User: The target is a T9SS type A sorting domain-containing protein from Coprobacter, possibly just one domain of it.

Target sequence: MRIFSRDHRIVVIAENPVRLDIYNVDGKLVHSGQNIFGRNEVSVPTGNYVVKVTGENGKNFSLKITVS

Starting antibody Fv: VH: EVQLVESGAEVKKPGASVKVSCKASGYTFTKYDIHWVRQAPGQRLEWMGWIDPKSGEAKYSQKFQDRVTITRDTSASTAYMELSSLRSEDTAIYYCARDLSEDDDDDEHIFFGFFAYWGQGTLVTVSS VL: QSALTQPASVSGSPGQSITISCTGTSSDVGSMIFLSWFQQHPGKAPKLMLYDESERHSGVSSRFSGSKSGNTASLTISGLQAEDEADYYCSSFVSLDNWVFGGGTKLTVL

Predicted starting complex, target first:
Amino acid sequence: MRIFSRDHRIVVIAENPVRLDIYNVDGKLVHSGQNIFGRNEVSVPTGNYVVKVTGENGKNFSLKITVS
Amino acid sequence: EVQLVESGAEVKKPGASVKVSCKASGYTFTKYDIHWVRQAPGQRLEWMGWIDPKSGEAKYSQKFQDRVTITRDTSASTAYMELSSLRSEDTAIYYCARDLSEDDDDDEHIFFGFFAYWGQGTLVTVSS
Amino acid sequence: QSALTQPASVSGSPGQSITISCTGTSSDVGSMIFLSWFQQHPGKAPKLMLYDESERHSGVSSRFSGSKSGNTASLTISGLQAEDEADYYCSSFVSLDNWVFGGGTKLTVL
Repeated sequence: MRIFSRDHRIVVIAENPVRLDIYNVDGKLVHSGQNIFGRNEVSVPTGNYVVKVTGENGKNFSLKITVS
Repeated sequence: EVQLVESGAEVKKPGASVKVSCKASGYTFTKYDIHWVRQAPGQRLEWMGWIDPKSGEAKYSQKFQDRVTITRDTSASTAYMELSSLRSEDTAIYYCARDLSEDDDDDEHIFFGFFAYWGQGTLVTVSS
Repeated sequence: QSALTQPASVSGSPGQSITISCTGTSSDVGSMIFLSWFQQHPGKAPKLMLYDESERHSGVSSRFSGSKSGNTASLTISGLQAEDEADYYCSSFVSLDNWVFGGGTKLTVL
């Protein structure tokens, strides 16, 4: 799995289906997607975000991404 | 082995400043944020701020933003927290902490905001 | 500011199960995300026990479990042992410039 920012977008490349939750600097959920697979792009304003990924087996992780 | 080693205890007078260091080892320093958390005697843990060591960007708790500066030296794998205009209520143990990481398959997963690795703590005593 | 409320103390006997609660107010909907539990022995740094409500940190005994229902999270310790006597803190992400900790719960093993 790869997660990065490009051109005011958060890009998620998932090899297996995942749930994707994105929180803004204020801790508000600004995007939520189920069954995310392959290349997915989410347009967001410039700023810092926290991305939470939940896999099929309930394994999850979170990372901070800066979008510029 | 991830390790965070903080500088030694400090005794300061009111109005002074203190700078606590946090030397990291056992991982790539620029990959993970460093958070600073303090604990006054008999009190709860209190989050102060974080730094992104790659960019040098820092964020601060509203309570401390006027008096705290968090910096790093990437060549030394060291983060710093400086608290100015010290008062007696700033007497506390100051911790640095790093986010959780776990290996899964061939990837290392970061868990932002989950303070898994802690320094031993630095006691700062502010007395007149 | 958002607050996380914990009981001041809880006690149990060796071999029993105990539960420590952590409650946020309704205004703290965001303060209950990325919920973590820490154990702290006297003179020691906090130790991460559970993250994201119920996930055990590596090396943490399966005697420790977590759950959340509404605005209340729970840490349950089964098969209570003397070394479990410590202070326990919950924490939550509120925003990128605000993490909060509960007031802590002293666990006494009788």

Where is the site?

Expert: It covers target strand residues Y23, N48–K52 and K59–K64, plus the N24–G27 loop, with every chain numbered sequentially. All structures and outcomes here are computed predictions, plausible but untested by experiment.

User: What does heavy-chain I110→S + light-chain L96→A do?

Expert: I110, in CDR-H3, pairs backbones with target S62. L96, in CDR-L3, does so with target V25 and nestles against V25, N48 and V50. The calculation disfavors this mutant and finds no reliable pose. Smaller side chains may sacrifice hydrophobic packing.

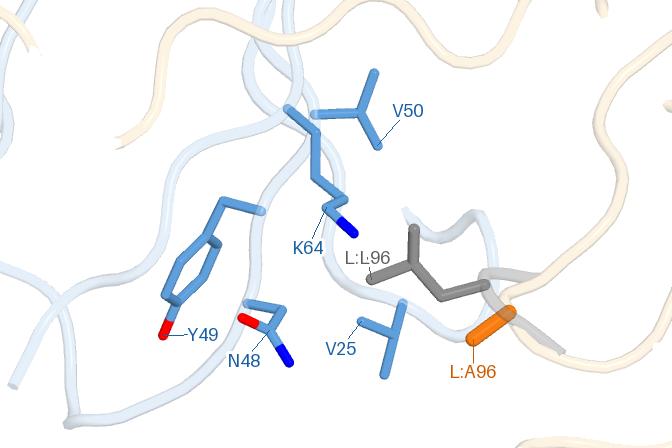
Light-chain L96→A near target V25, N48 and V50, with the old side chain gray, the new orange and the target blue. Throughout, dashed lines are the polar contacts of just the one model drawn; the text counts only contacts that most of the models share.

User: And heavy-chain D104→E + light-chain S95→R?

Expert: D104 has no lasting target contact, while S95 rests against target D26. The calculation has no preference, so the baseline stays. E104 remains unengaged, and R95 meets D26 without forming a salt bridge.

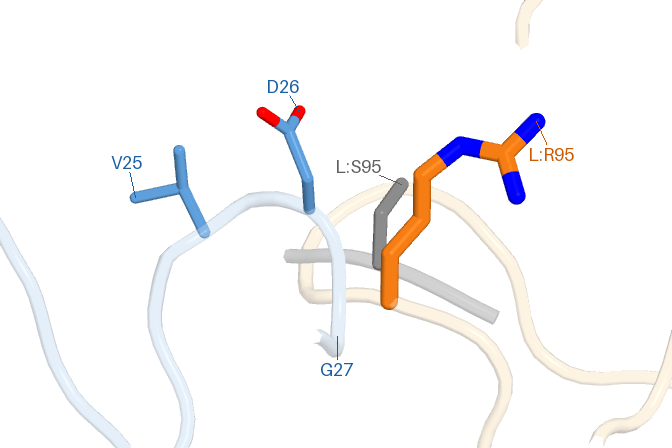
Light-chain S95→R beside target V25, D26 and G27.

User: Heavy-chain F112→Y + light-chain S95→N?

Expert: F112 lies against target V50, L63 and K64, its backbone hydrogen-bonded to S62; S95 touches target D26. The pair is disfavored. With the pose uncertain, neither mutation can be singled out.

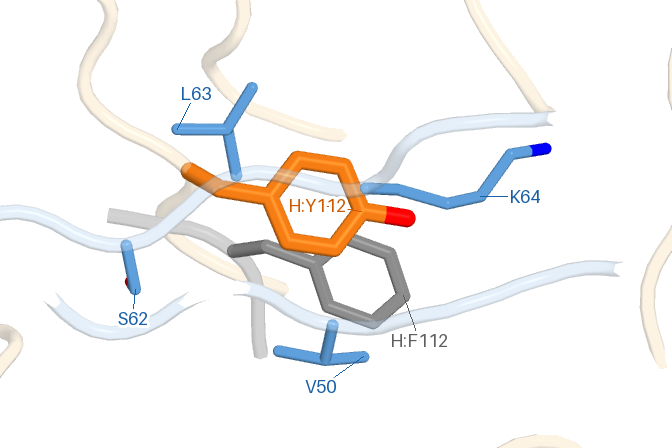
Heavy-chain F112→Y among target V50, S62, L63 and K64.

User: What about heavy-chain F111→N + light-chain E55→F?

Expert: F111 leans on target N60 and F61, and E55, in CDR-L2, grazes target G58. This mutant is favored and becomes the baseline. N111 only brushes S62, while F55 settles against N60, perhaps compensating for the ring removed.

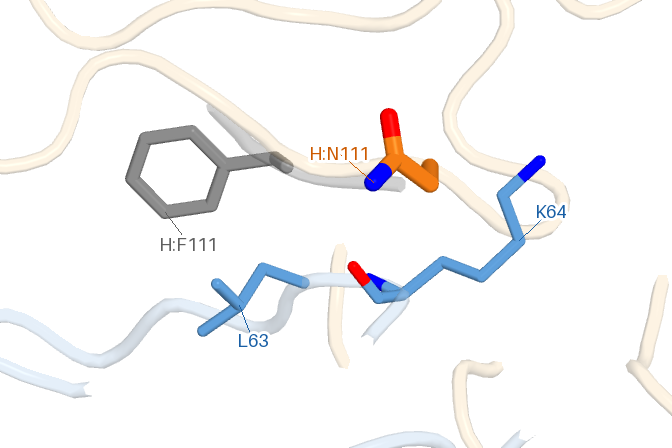
Heavy-chain F111→N with target L63 and K64.

User: Heavy-chain F112→W + light-chain F34→Q?

Expert: F112 covers target V50, L63 and K64; F34, in CDR-L1, spans target Y23, V50, K52 and S62. The calculation rates this level with the baseline, which stands. W112 loses L63 but bonds to S62 through its backbone. Q34 keeps K52 and hydrogen-bonds to S62, possibly offsetting lost packing.

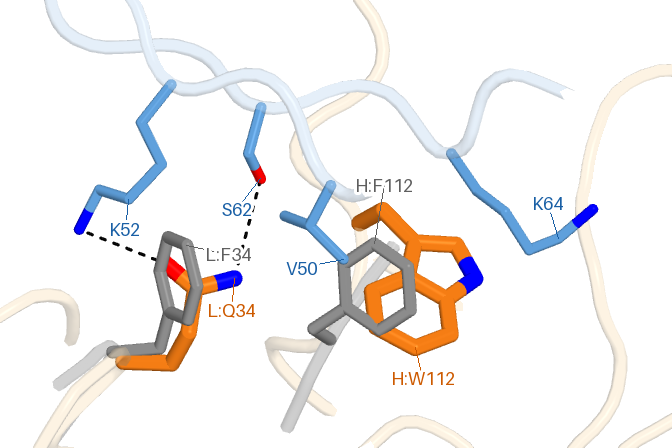
Heavy-chain F112→W + light-chain F34→Q around target V50, K52, S62 and K64.

User: How does heavy-chain K59→H + F112→M fare?

Expert: Heavy-chain K59, in CDR-H2, skims target N48, and F112 sits on the target's V50 patch. The calculation strongly disfavors the mutant, leaving its placement unresolved. Flexible methionine may be a poor substitute for a flat ring, though H59 could contribute.

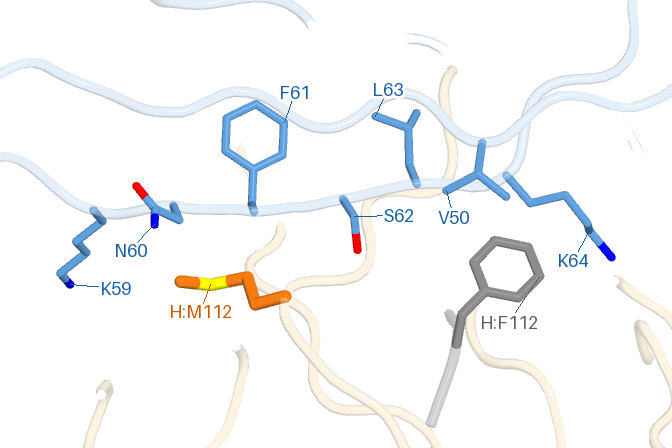
Heavy-chain F112→M near target V50, L63 and K64.

User: Light-chain D52→F + L96→R?

Expert: Light-chain D52 forms a salt bridge with target K52 and a hydrogen bond with N60; L96 contacts target V25 and N48. This is disfavored, with no dependable pose. Phenylalanine cannot pair with a charge, and arginine probably fits badly beside valine.

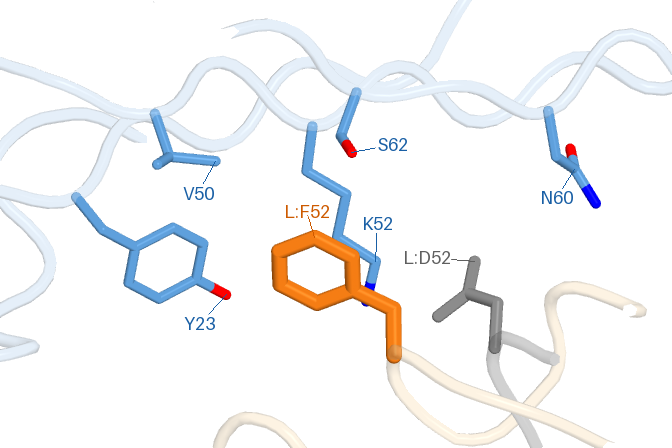
Light-chain D52→F near target K52 and N60.

User: And heavy-chain D52→I + F114→N?

Expert: Heavy-chain D52 makes a salt bridge to target K64, while F114 just reaches target S62. The calculation disfavors the change. I52 hardly meets K64 and N114 has no stable contact, so the lost charge pairing is the likely cost.

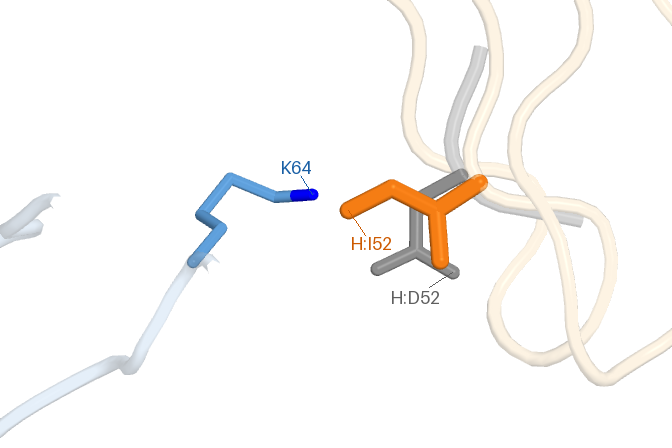
Heavy-chain D52→I beside target K64.

User: Heavy-chain D52→N + light-chain L96→I?

Expert: These are the partners of target K64 and V25, respectively. The mutant is heavily disfavored, and no clear pose emerges. Asparagine lacks the charge, and isoleucine's branch near the backbone may disturb the pairing with V25.

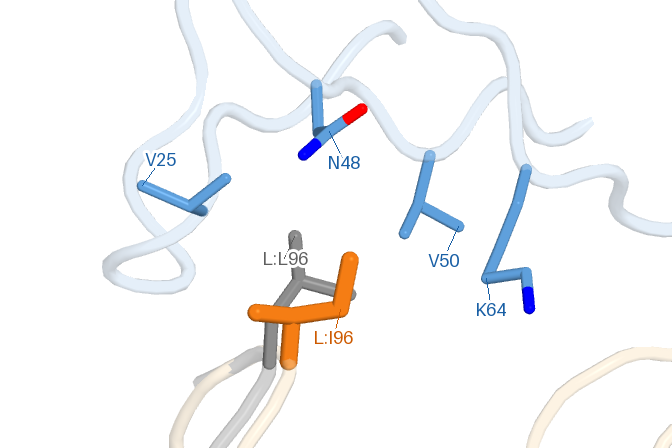
Light-chain L96→I near target V25, N48, V50 and K64.

User: What happens with heavy-chain K54→E + F112→Y?

Expert: K54 has no persistent target contact; F112 rests on target V50, L63 and K64. The calculation favors this pair, making it the baseline. Y112 retains that packing and engages S62 with both packing and backbone bonds. E54 stays unengaged, though its charge may suit the target's lysines. Tyrosine's earlier setback therefore seems to depend on context.

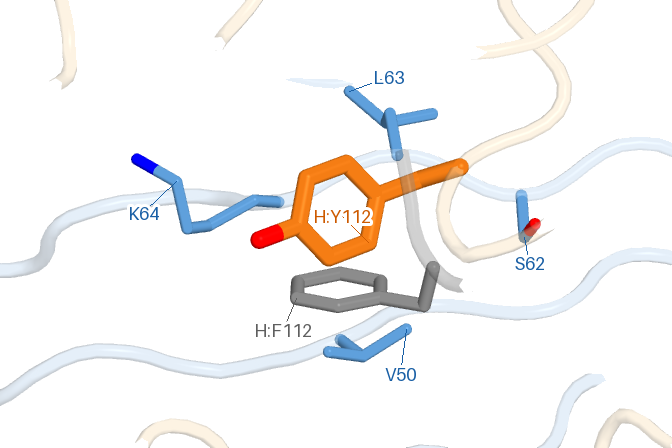
Heavy-chain F112→Y against target V50, S62, L63 and K64.

User: Heavy-chain I110→V + light-chain F34→D?

Expert: I110 pairs backbones with target S62, and F34 covers target Y23, V50, K52 and S62. Here the calculation is strongly unfavorable, and the pose is uncertain. Short, charged aspartate may be costly to bury over V50, whereas neutral glutamine was tolerated.

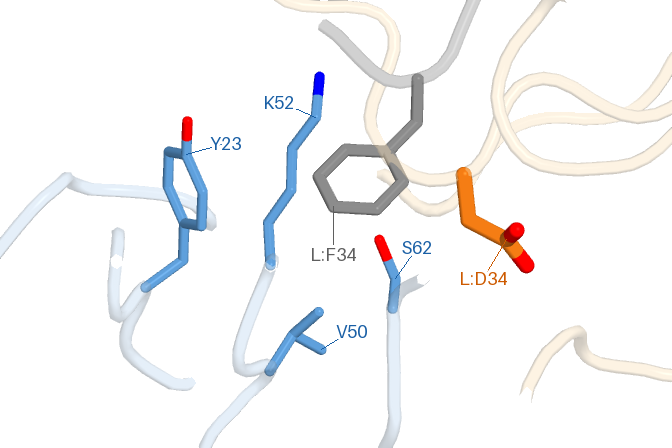
Light-chain F34→D among target Y23, V50, K52 and S62.

User: Heavy-chain N111→E + light-chain L96→I?

Expert: In this baseline, N111 hydrogen-bonds to target N60 and S62, and L96 still holds target V25. The combination is sharply disfavored, with no trustworthy pose. Glutamate cannot donate hydrogen bonds as asparagine does, and isoleucine at 96 is again suspect.

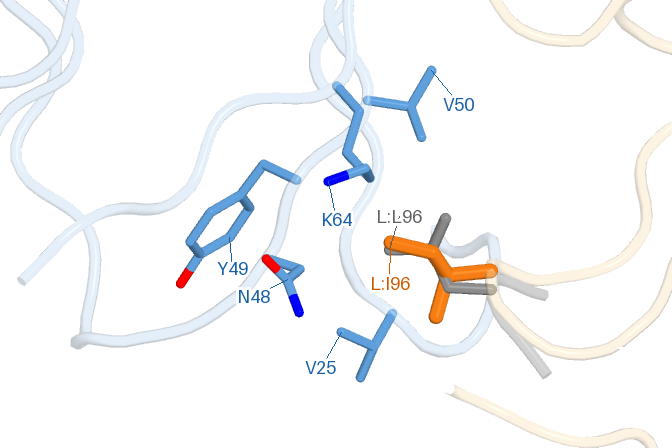
Light-chain L96→I beside target V25, N48, Y49 and V50.

User: What about heavy-chain E108→Y + F114→V?

Expert: E108 makes no regular target contact, and F114 grazes target S62. Favored by the calculation, this mutant takes over as baseline. Y108 reaches target M1, I3 and L63, while V114 has no lasting contact. The added hydrophobic packing plausibly explains the gain.

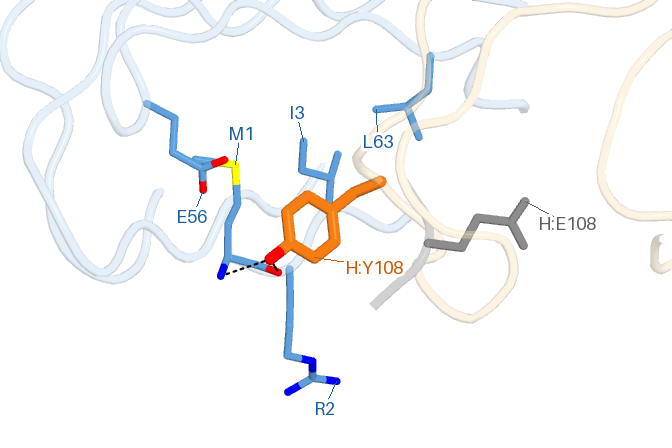
Heavy-chain E108→Y near target M1, I3, E56 and L63.

User: Heavy-chain Y112→W + light-chain L96→M?

Expert: Y112 lies on target V50, S62, L63 and K64, and L96 on target V25, N48 and V50. The calculation favors both together, and they carry forward. W112 keeps the backbone bonds and most packing. M96 preserves leucine's contacts and adds Y49 and K64, suggesting that a longer, unbranched side chain fits better.

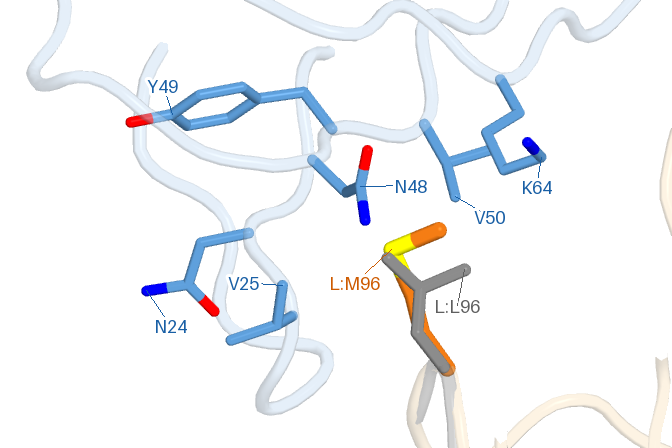
Light-chain L96→M among target V25, N48, Y49, V50 and K64.

User: Heavy-chain I110→V + light-chain V29→L?

Expert: I110 pairs with target S62 and now touches L63; V29 brushes target G27. Neither favored nor disfavored, the mutant leaves the baseline in place. V110 loses L63 but keeps the backbone bond, and L29 makes no sustained contact. This points to light-chain F34→D as the earlier problem.

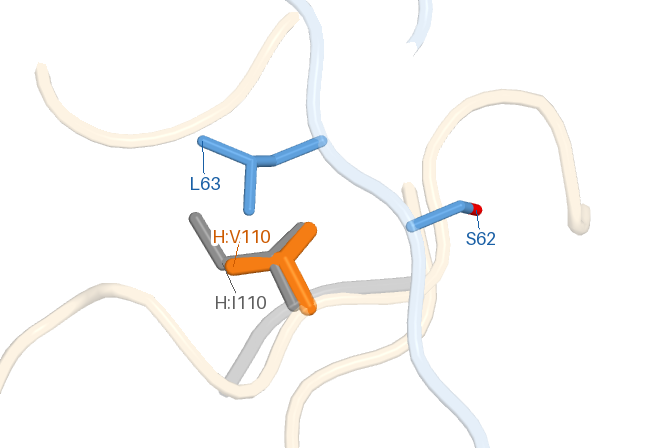
Heavy-chain I110→V beside target S62 and L63.

User: Which design is best overall?

Expert: The one carrying heavy-chain K54→E + E108→Y + F111→N + F112→W + F114→V and light-chain E55→F + L96→M. The calculation strongly favors it over the start and models its interface confidently.

Final sequence: VH: EVQLVESGAEVKKPGASVKVSCKASGYTFTKYDIHWVRQAPGQRLEWMGWIDPESGEAKYSQKFQDRVTITRDTSASTAYMELSSLRSEDTAIYYCARDLSEDDDDDYHINWGVFAYWGQGTLVTVSS VL: QSALTQPASVSGSPGQSITISCTGTSSDVGSMIFLSWFQQHPGKAPKLMLYDESFRHSGVSSRFSGSKSGNTASLTISGLQAEDEADYYCSSFVSMDNWVFGGGTKLTVL

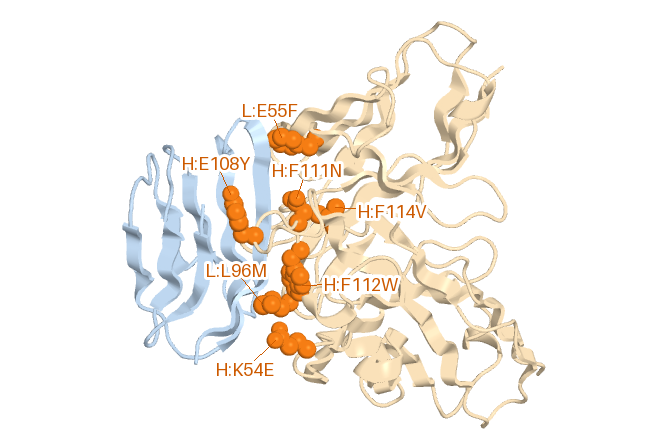
The final complex, target pale blue and binder pale orange, with mutated side chains as orange spheres.

User: What does this target want from a binder?

Expert: The predictions favor backbone pairing with target S62 through heavy-chain 110 and 112, and with target V25 through light-chain 96. Around target V50, they favor an aromatic at heavy-chain 112, methionine at light-chain 96 and a neutral residue such as phenylalanine at light-chain 34. Acids meet the lysines: heavy-chain D33 and D52 for target K64, light-chain D52 for target K52. At the edges, heavy-chain Y108 ends up against target M1 and E56, while heavy-chain N111 and light-chain F55 engage target N60.

Avoid removing either D52's charge, placing alanine, arginine or isoleucine at light-chain 96 or aspartate at 34, and using glutamate at heavy-chain 111 or methionine at 112. Because mutations come in pairs, each individual preference remains an inference.